# Fitting an antibody to a ribonuclease P protein

A valine sits on one strand of this target, a small greasy side chain with lysine, arginine and glutamate for neighbours. It belongs to the ribonuclease P protein component of a Marinimicrobia bacterium, and the binder that reaches for it is an antibody Fv. Every structure here is computed, and every effect on binding is a prediction rather than a measurement.

Target sequence: MKASKSLYFRDLSFKYSKSSRPEMGLIVSKKYGNAVQRNLFKRRCRSIFKSIIVDRAIGCALVVRPKKRGVTYISIKESFNSIYDKLSN

Starting design: VH: QVQLQQSGAEVKKPGSSVKVSCKASGGSSDFYPISWVRQAPGQGLEWMGGIFLIDGSTNYAQKFQGRVTITADESTSTAYMELSSLRSEDTAVYYCAQGNLFNWALDYWGKGTLVTVSS VL: SYVLTQPPSASGTPGQRVAISCSGSNSDSDASPIHWYQQLPGAAPKLLIYSYTKRASGVPDRFSGSNSGTSASLAISRLQSEDEADYYCAAWDDADLVHVFGGGTKVTVL

This is the structural model for those sequences.
Amino acid sequence: MKASKSLYFRDLSFKYSKSSRPEMGLIVSKKYGNAVQRNLFKRRCRSIFKSIIVDRAIGCALVVRPKKRGVTYISIKESFNSIYDKLSN
Amino acid sequence: QVQLQQSGAEVKKPGSSVKVSCKASGGSSDFYPISWVRQAPGQGLEWMGGIFLIDGSTNYAQKFQGRVTITADESTSTAYMELSSLRSEDTAVYYCAQGNLFNWALDYWGKGTLVTVSS
Amino acid sequence: SYVLTQPPSASGTPGQRVAISCSGSNSDSDASPIHWYQQLPGAAPKLLIYSYTKRASGVPDRFSGSNSGTSASLAISRLQSEDEADYYCAAWDDADLVHVFGGGTKVTVL
Repeated sequence: MKASKSLYFRDLSFKYSKSSRPEMGLIVSKKYGNAVQRNLFKRRCRSIFKSIIVDRAIGCALVVRPKKRGVTYISIKESFNSIYDKLSN
Repeated sequence: QVQLQQSGAEVKKPGSSVKVSCKASGGSSDFYPISWVRQAPGQGLEWMGGIFLIDGSTNYAQKFQGRVTITADESTSTAYMELSSLRSEDTAVYYCAQGNLFNWALDYWGKGTLVTVSS
Repeated sequence: SYVLTQPPSASGTPGQRVAISCSGSNSDSDASPIHWYQQLPGAAPKLLIYSYTKRASGVPDRFSGSNSGTSASLAISRLQSEDEADYYCAAWDDADLVHVFGGGTKVTVL
């Protein structure tokens, strides 16, 4: 097992480790927003994680935290694409 | 295959503090969070707090905020839970457990450490 | 804060079915799916059911979990004497970033 690593992309921070199965933890505190806003962010992260990491069979475990309020769908997607590029090489 | 080895039982006086250790081995032991859960005699399970070993970040249950300090030694894959200002109602078995990131279930548990607070 | 509520006890005779409910408070709807832990007498808890319905490794299929919305139920079919234990539901509370346990249900096999 390799030690995990921290990566920061725009509006998100990632910790990651190699894993035989894709796995993601989301840590979204009340500082991010109300329940509706937090759930929207989490739902977007899960969808993007599925399409970019899970569907492409990348074996990693991620912990994801937003670095600011109001993180957009596009910002999440770009951040996960950057993680994919990092992990796939 | 993950194993959580806890330190031995302790007897403490009221007003003192106790520090219980939990050494993780096997699997990805330094990535996943370690939680502390206690159980007073005849009572239910009570989550106290947790820590990521890799960077020392912590979350605490409100009830224990200010009395509990959870720390880690990454080089030995060991988490510690220190509870201060002990009272008789702190007599309990203290478990460590390793969680996962997908659903936060506590997958692996230590055998527990009995802490007895008596005068 | 988020609270999980279980009955304090349940009982059945060998071969029968016992079900245990677990309901969450409505103060916050973004808690994780409910998990179930079994604690045999004198032992540490162990994960039994995760994410409402999934059995942990090695758990017999007579243990099953279900949910209706955010409320959960643990069922033990073909009840056996070794099922006499305490059962806890639990969840992660995303609003406060804490784990929450129910009060536990003692199952007695009559």

Numbering runs sequentially along each chain. Binder residues are marked VH or VL, and all others belong to the target.

The valine is V63. At the start, VH F31 and VH L101 both rest against it, while VH F52 covers I27 and VH F102 lies beside E23. The other binder chain meets a basic patch, where VL D94 and VL D96 form salt bridges with K42 and K30. A script chooses the replacements, and each mutant is built on the running best and compared with it.

## 1. VH S28V/F52E

The double replacement VH S28V/F52E is predicted to impair binding. VH S28 in CDR-H1 has no lasting contact to lose, but VH F52 in CDR-H2 covers I27. The mutant cannot be placed reliably on the target. A carboxylate is a plausible poor match for isoleucine, though the two changes cannot be separated. The starting design stays.

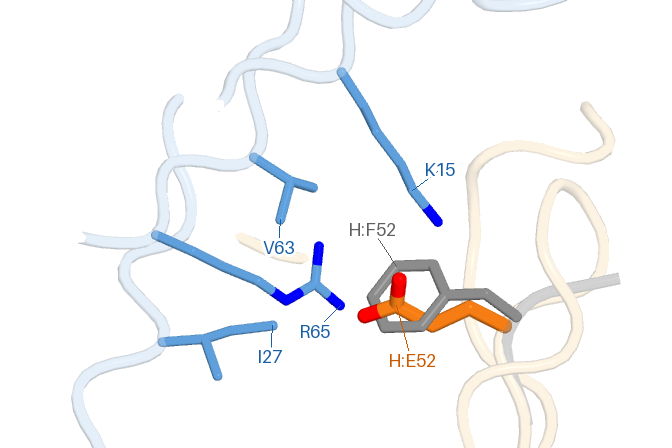
VH F52E, laid onto the earlier pose, near target K15, I27, V63 and R65, with the old side chain gray, the new one orange and the target blue. Here and below, any dashes link polar atoms that lie close in one sampled model; the text goes by what most predictions agree on, which may be fewer bonds.

## 2. VH F31Q

VH F31Q scores below the starting design. The original CDR-H1 phenylalanine spreads across S4 and the strand residues K15, Y16, S17, A61 and V63. With glutamine, no dependable model of the complex emerges. A flexible, polar amide probably cannot stand in for that broad nonpolar face.

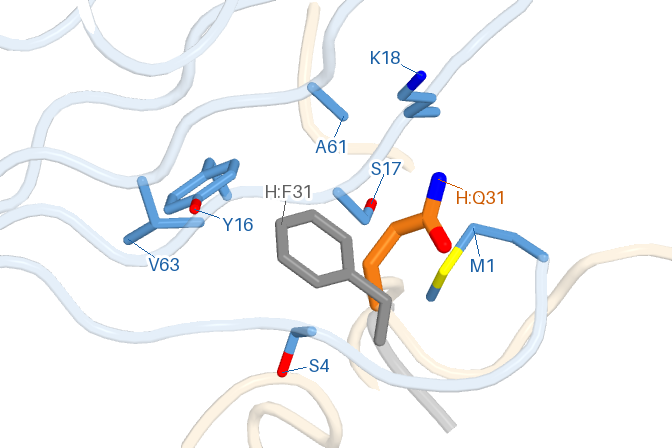
VH F31Q with target S4, Y16, S17, A61 and V63.

## 3. VL D30Y

VL D30Y is predicted to improve binding. The CDR-L1 aspartate only grazes R38, N39 and K42 on the helix, whereas tyrosine settles against A35 and N39.

The pose also shifts. VH D30 gains a salt bridge with K15, VH L101 reaches I27, and VL D94 gains a backbone hydrogen bond with R38, while the bridge from VL D96 to K30 is lost. The benefit may come from the new seating as much as from the ring. This mutant becomes the running best.

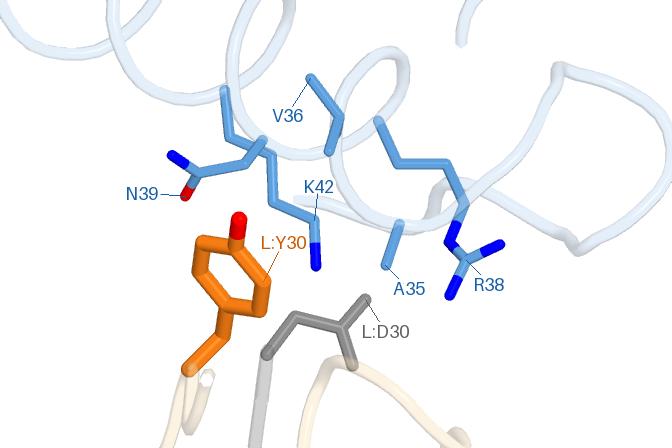
VL D30Y with target A35, R38, N39 and K42.

## 4. VH I54F

VH I54F underperforms the running best in silico. The CDR-H2 isoleucine lies against K15 and V63, and phenylalanine trades those partners for I27 and R65. Both side chains are hydrophobic, so the likely difference is shape, with the compact, branched one fitting better.

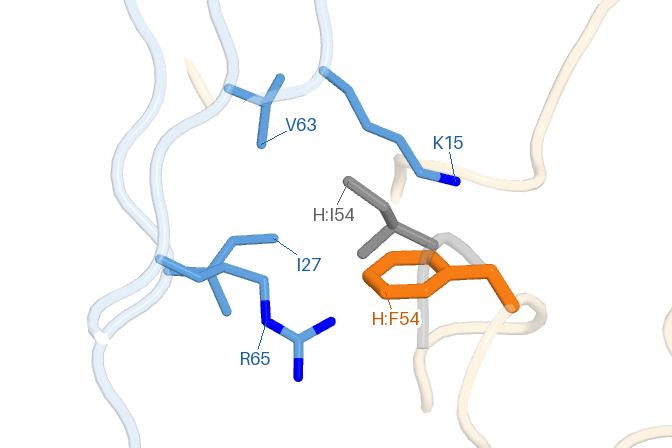
VH I54F with target K15, I27, V63 and R65.

## 5. VL L97F

With VL L97F, the design is expected to be a much weaker binder. The CDR-L3 leucine nestles against S29 and K30 in a target loop and R38 on the helix. The mutant finds no convincing position on the target, which suggests that this space cannot take a larger, rigid ring.

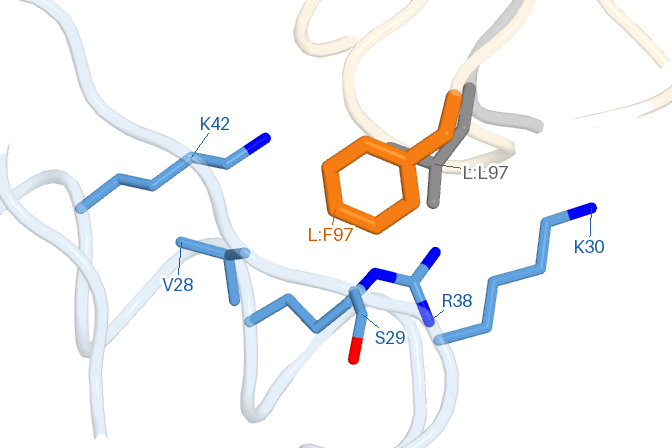
VL L97F with target S29, K30 and R38.

## 6. VH S28F

VH S28F is predicted to improve binding greatly. Neither the serine nor the phenylalanine keeps hold of the target. The gains appear elsewhere, as VH F31 extends to L62 and VH I54 to R65. The ring might influence how CDR-H1 sits, but the contacts do not explain so large an effect. The replacement is carried forward.

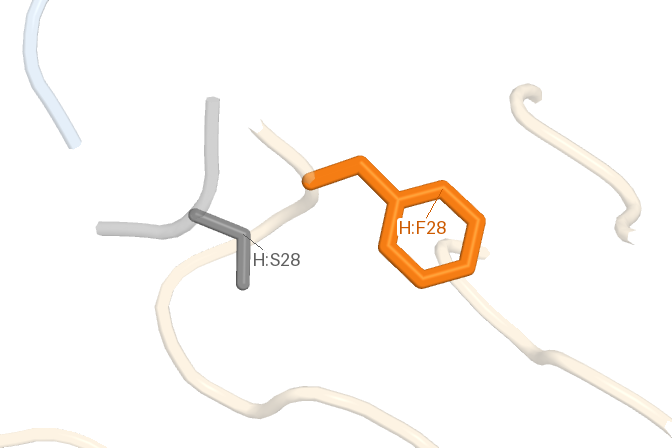
VH S28F, with no target residue close enough to be drawn.

## 7. VH G27K/F52M

VH G27K/F52M is predicted to be harmless, with no real gain. VH position 27 stays clear of the target as either glycine or lysine, and VH M52 only brushes I27, which the ring covered. VH F102 picks up V63, but VH F31 loses S17 and L62, and VL L97 loses S29. Another nonpolar side chain seems tolerable at VH 52, at least in this pairing. The running best is unchanged.

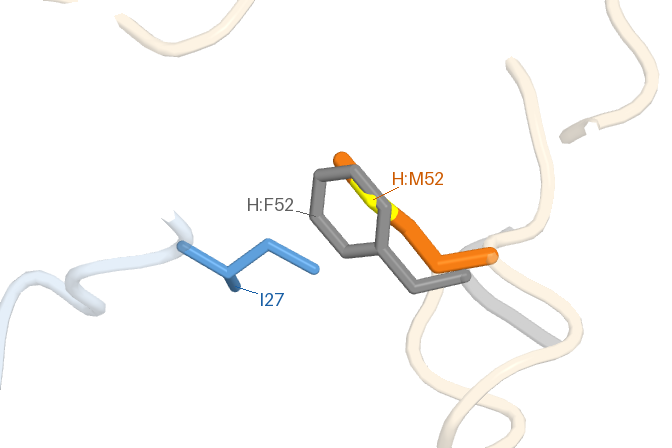
VH F52M with target I27.

## 8. VH I54F

Tried on the background that now includes VH F28, VH I54F again scores below the running best. This time the ring keeps the isoleucine's partners, K15, V63 and R65, and adds I27. However, VH F31 loses its contact with K15. The bulkier residue may disturb its neighbour, and touching more of the target does not guarantee a better fit.

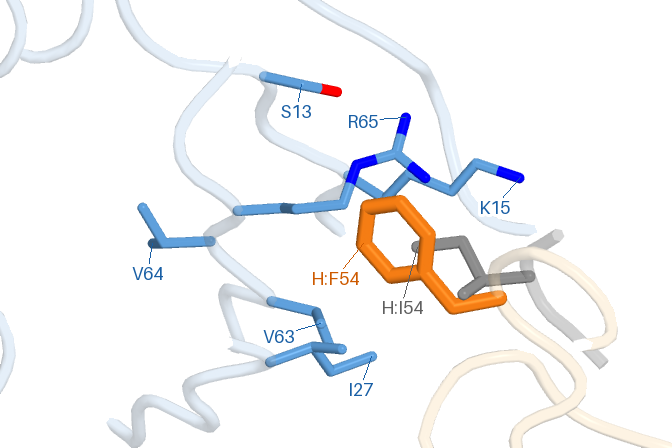
VH I54F with target K15, I27, V63 and R65.

## 9. VH F102A

VH F102A is predicted to be harmful. The CDR-H3 phenylalanine lies across E23, M24, G25 and A61, while alanine just skims E23 and M24. VH F31 takes up those two residues but gives up S4 and K15, and VH D30 no longer leans on K15. Removing the ring apparently leaves a gap that CDR-H1 fills at the expense of its own contacts.

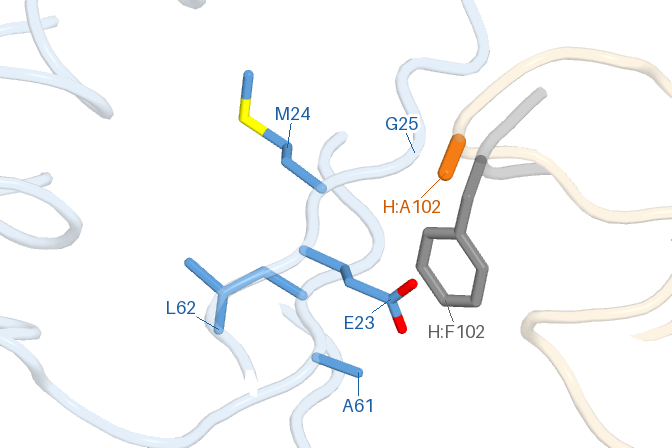
VH F102A with target E23, M24, G25 and A61.

## 10. VH G27P/D30N

VH G27P/D30N scores far below the running best. VH D30 makes a hydrogen bond to S4 and a salt bridge with K15. Asparagine keeps the hydrogen bond and touches M1 and K15, but has no charge for the bridge. Proline, replacing a glycine away from the interface, only grazes K2. VH F31 also loses K15, and VH Y32 loses M1. The missing charge, a stiffer loop or both could be responsible.

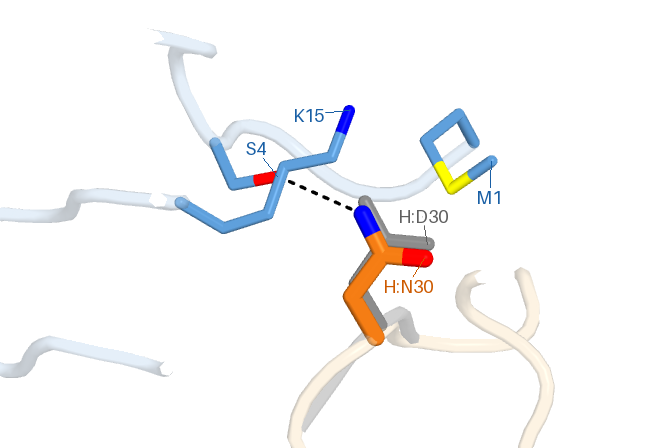
VH D30N with target M1, S4 and K15.

## 11. VH F31W

VH F31W is expected to be a weaker binder. Tryptophan retains most of the phenylalanine's footprint, including A61, L62 and V63, but exchanges S17 for M1. That small change does little to explain the outcome, though the larger ring may sit less snugly against the strands.

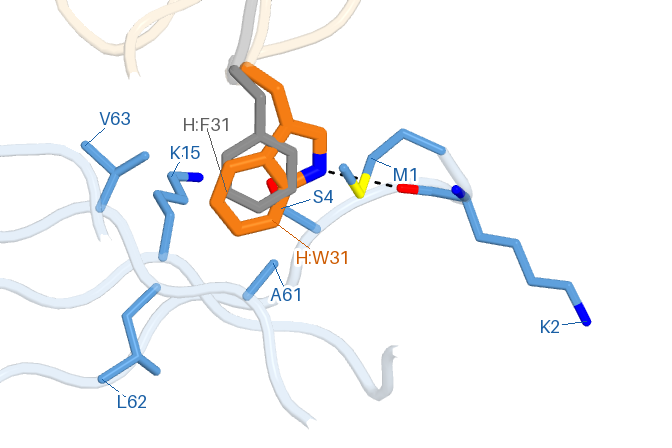
VH F31W with target M1, S4, K15, A61, L62 and V63.

## 12. VL D94A

VL D94A is predicted to impair binding severely. This CDR-L3 aspartate lies against K42, forms a salt bridge with it, and has a backbone hydrogen bond with R38. With alanine, the pose becomes too uncertain to read. The carboxylate probably anchors VL to the positively charged helix, a job no methyl group can do.

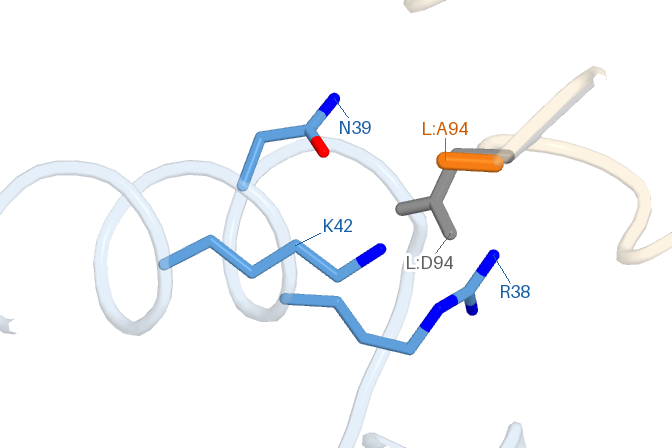
VL D94A with target R38, N39 and K42.

## 13. VH Y32V

In silico, VH Y32V underperforms the running best. The CDR-H1 tyrosine rests on M1, and valine makes no lasting contact with the target. VH F102 gains V63, but VH F31 loses L62. The tyrosine may help both by reaching the target's N-terminus and by supporting the ring next door.

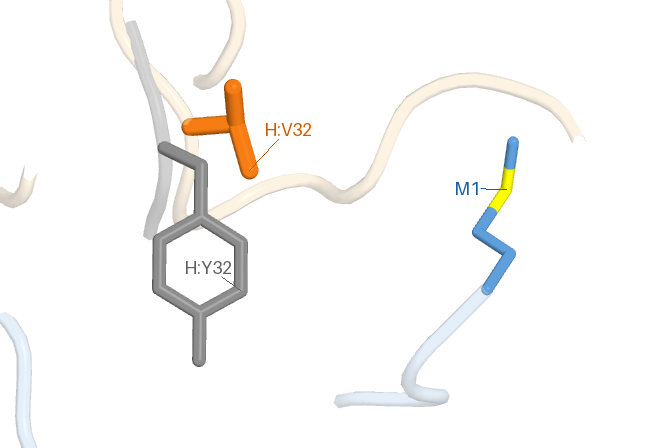
VH Y32V with target M1.

## 14. VH P33D/VL Y30D

The pair VH P33D/VL Y30D outperforms the running best in silico. VH position 33 stays off the target before and after. VL position 30 gives up the tyrosine's contacts with A35 and N39, and the restored aspartate now forms salt bridges with R38 and K42, which it only grazed at the start.

VH W104 and VL D94 both reach I27, and VH D30 settles against S4. In exchange, VH D30 no longer leans on K15, VH Y32 leaves M1, and VH I54 leaves R65.

Since tyrosine scored above aspartate in mutant 3, the preference at VL 30 may depend on context, or VH D33 may supply the gain. Neither replacement can take the credit alone, and both join the running best.

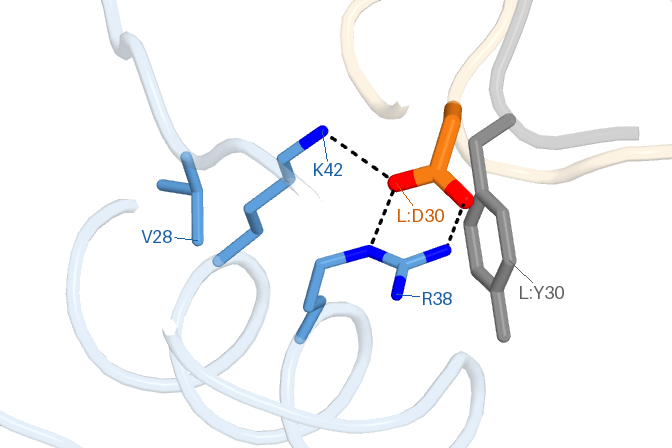
VL Y30D, with the old binder laid onto the new pose, near target V28, R38 and K42.

## 15. VH F28L/L101N

VH F28L/L101N is predicted to be very harmful. VH F28 by now brushes M1, and leucine loses even that. In CDR-H3, VH L101 presses on V63, whereas asparagine only hovers near G25, L26, I27 and V63. VH F102 gains V63. A polar amide likely suits this greasy patch poorly, but the mutant also removes the ring that helped in mutant 6, so either change could matter.

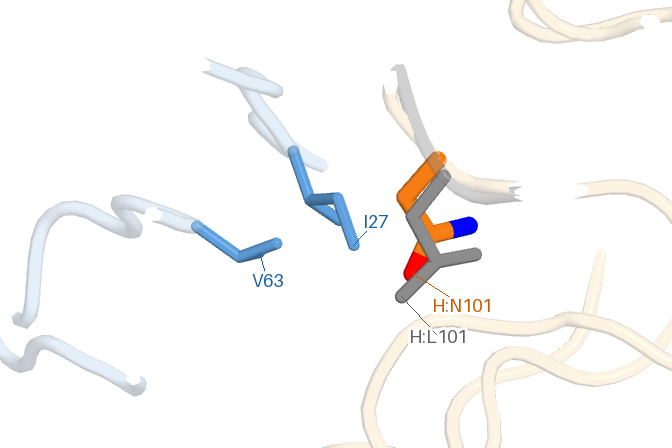
VH L101N with target I27 and V63.

## 16. VH S57L/F102V

VH S57L/F102V scores well below the running best. In CDR-H2, VH position 57 swaps a glancing contact with R65 for one with S29. VH V102 keeps E23 and M24 but falls short of A61.

VH D30, VH I54 and VH L101 gain K15, R65 and I27 respectively, but VH I54 loses V63, VL D94 loses I27, and VL D30 loses its bridge to R38. The result fits a need for a large side chain at VH 102, although the leucine may share the blame.

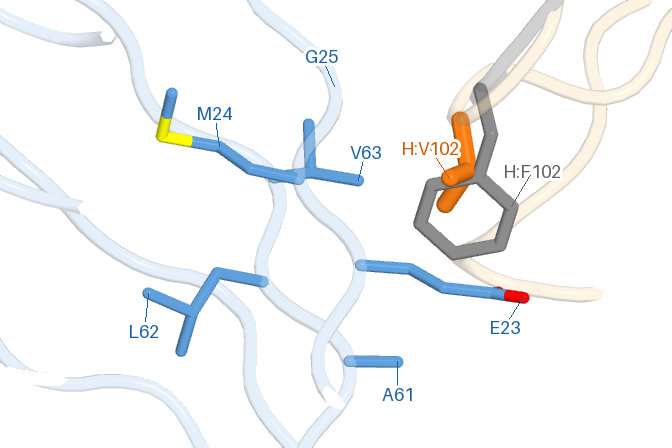
VH F102V with target E23, M24 and A61.

## 17. VH F31H

VH F31H is expected to bind far more weakly. Histidine keeps A61 and V63 and makes a hydrogen bond to S17, but loses S4, K15, Y16 and L62. VH S57 also gains a hydrogen bond to R65. These polar contacts apparently cannot repay the lost nonpolar coverage.

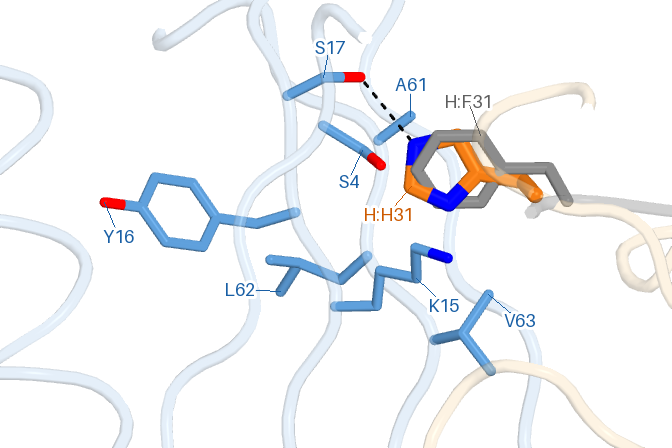
VH F31H with target K15, Y16, S17, A61, L62 and V63.

## 18. VH F102D

VH F102D is predicted to impair binding sharply. The phenylalanine covers E23, M24 and A61, and without it the complex cannot be modelled with any certainty. Aspartate removes the ring and would put a negative charge near E23, and both effects are probably unfavorable. The running best stands.

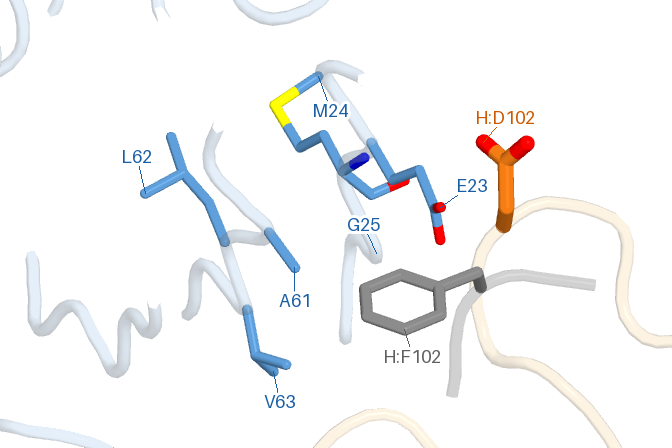
VH F102D with target E23, M24 and A61.

## What this target wants

Mutant 14 is the best design overall, with a confidently modelled interface and much better predicted binding than the start. It differs only by VH S28F/P33D, since VL 30 has returned to aspartate.

Final design: VH: QVQLQQSGAEVKKPGSSVKVSCKASGGFSDFYDISWVRQAPGQGLEWMGGIFLIDGSTNYAQKFQGRVTITADESTSTAYMELSSLRSEDTAVYYCAQGNLFNWALDYWGKGTLVTVSS VL: SYVLTQPPSASGTPGQRVAISCSGSNSDSDASPIHWYQQLPGAAPKLLIYSYTKRASGVPDRFSGSNSGTSASLAISRLQSEDEADYYCAAWDDADLVHVFGGGTKVTVL

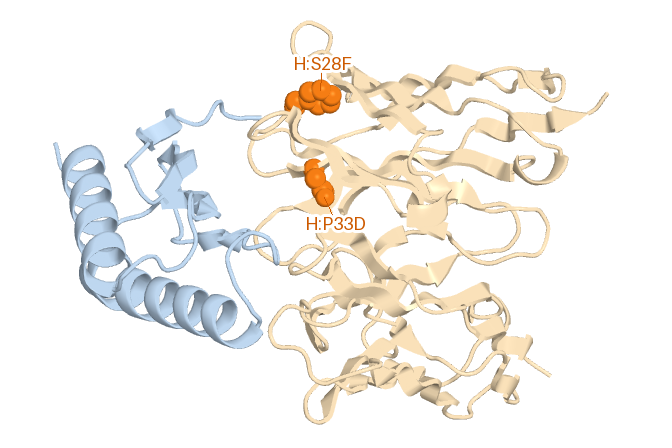
The final complex, with the target pale blue, the binder pale orange and the side chains that differ from the start as orange spheres.

On the strands around V63, the predictions favor nonpolar side chains of the right size. Phenylalanine at VH 31 scores above glutamine, histidine and tryptophan, and at VH 102 above alanine and aspartate. VH 54 prefers isoleucine to phenylalanine. VH L101 on V63, and VH F52 and VH W104 on I27, complete the patch, though none is tested alone.

Around the basic residues, the predictions favor acids, most clearly VL D94 against K42. The final model also pairs VL D30 with R38 and K42, VL D96 with K30, and VH D55 with R65, although tyrosine at VL 30 does well in an earlier setting. At the edges, the modelled results support keeping VL L97, VH Y32 and VH F28, the last despite its scant contact with the target.

What the predictions discourage is shrinking the central rings or making them polar, adding bulk at VH 31, VH 54 or VL 97, and removing the carboxylate at VL 94. Negative charge seems to belong opposite the lysines and arginines, and away from the patch beside E23.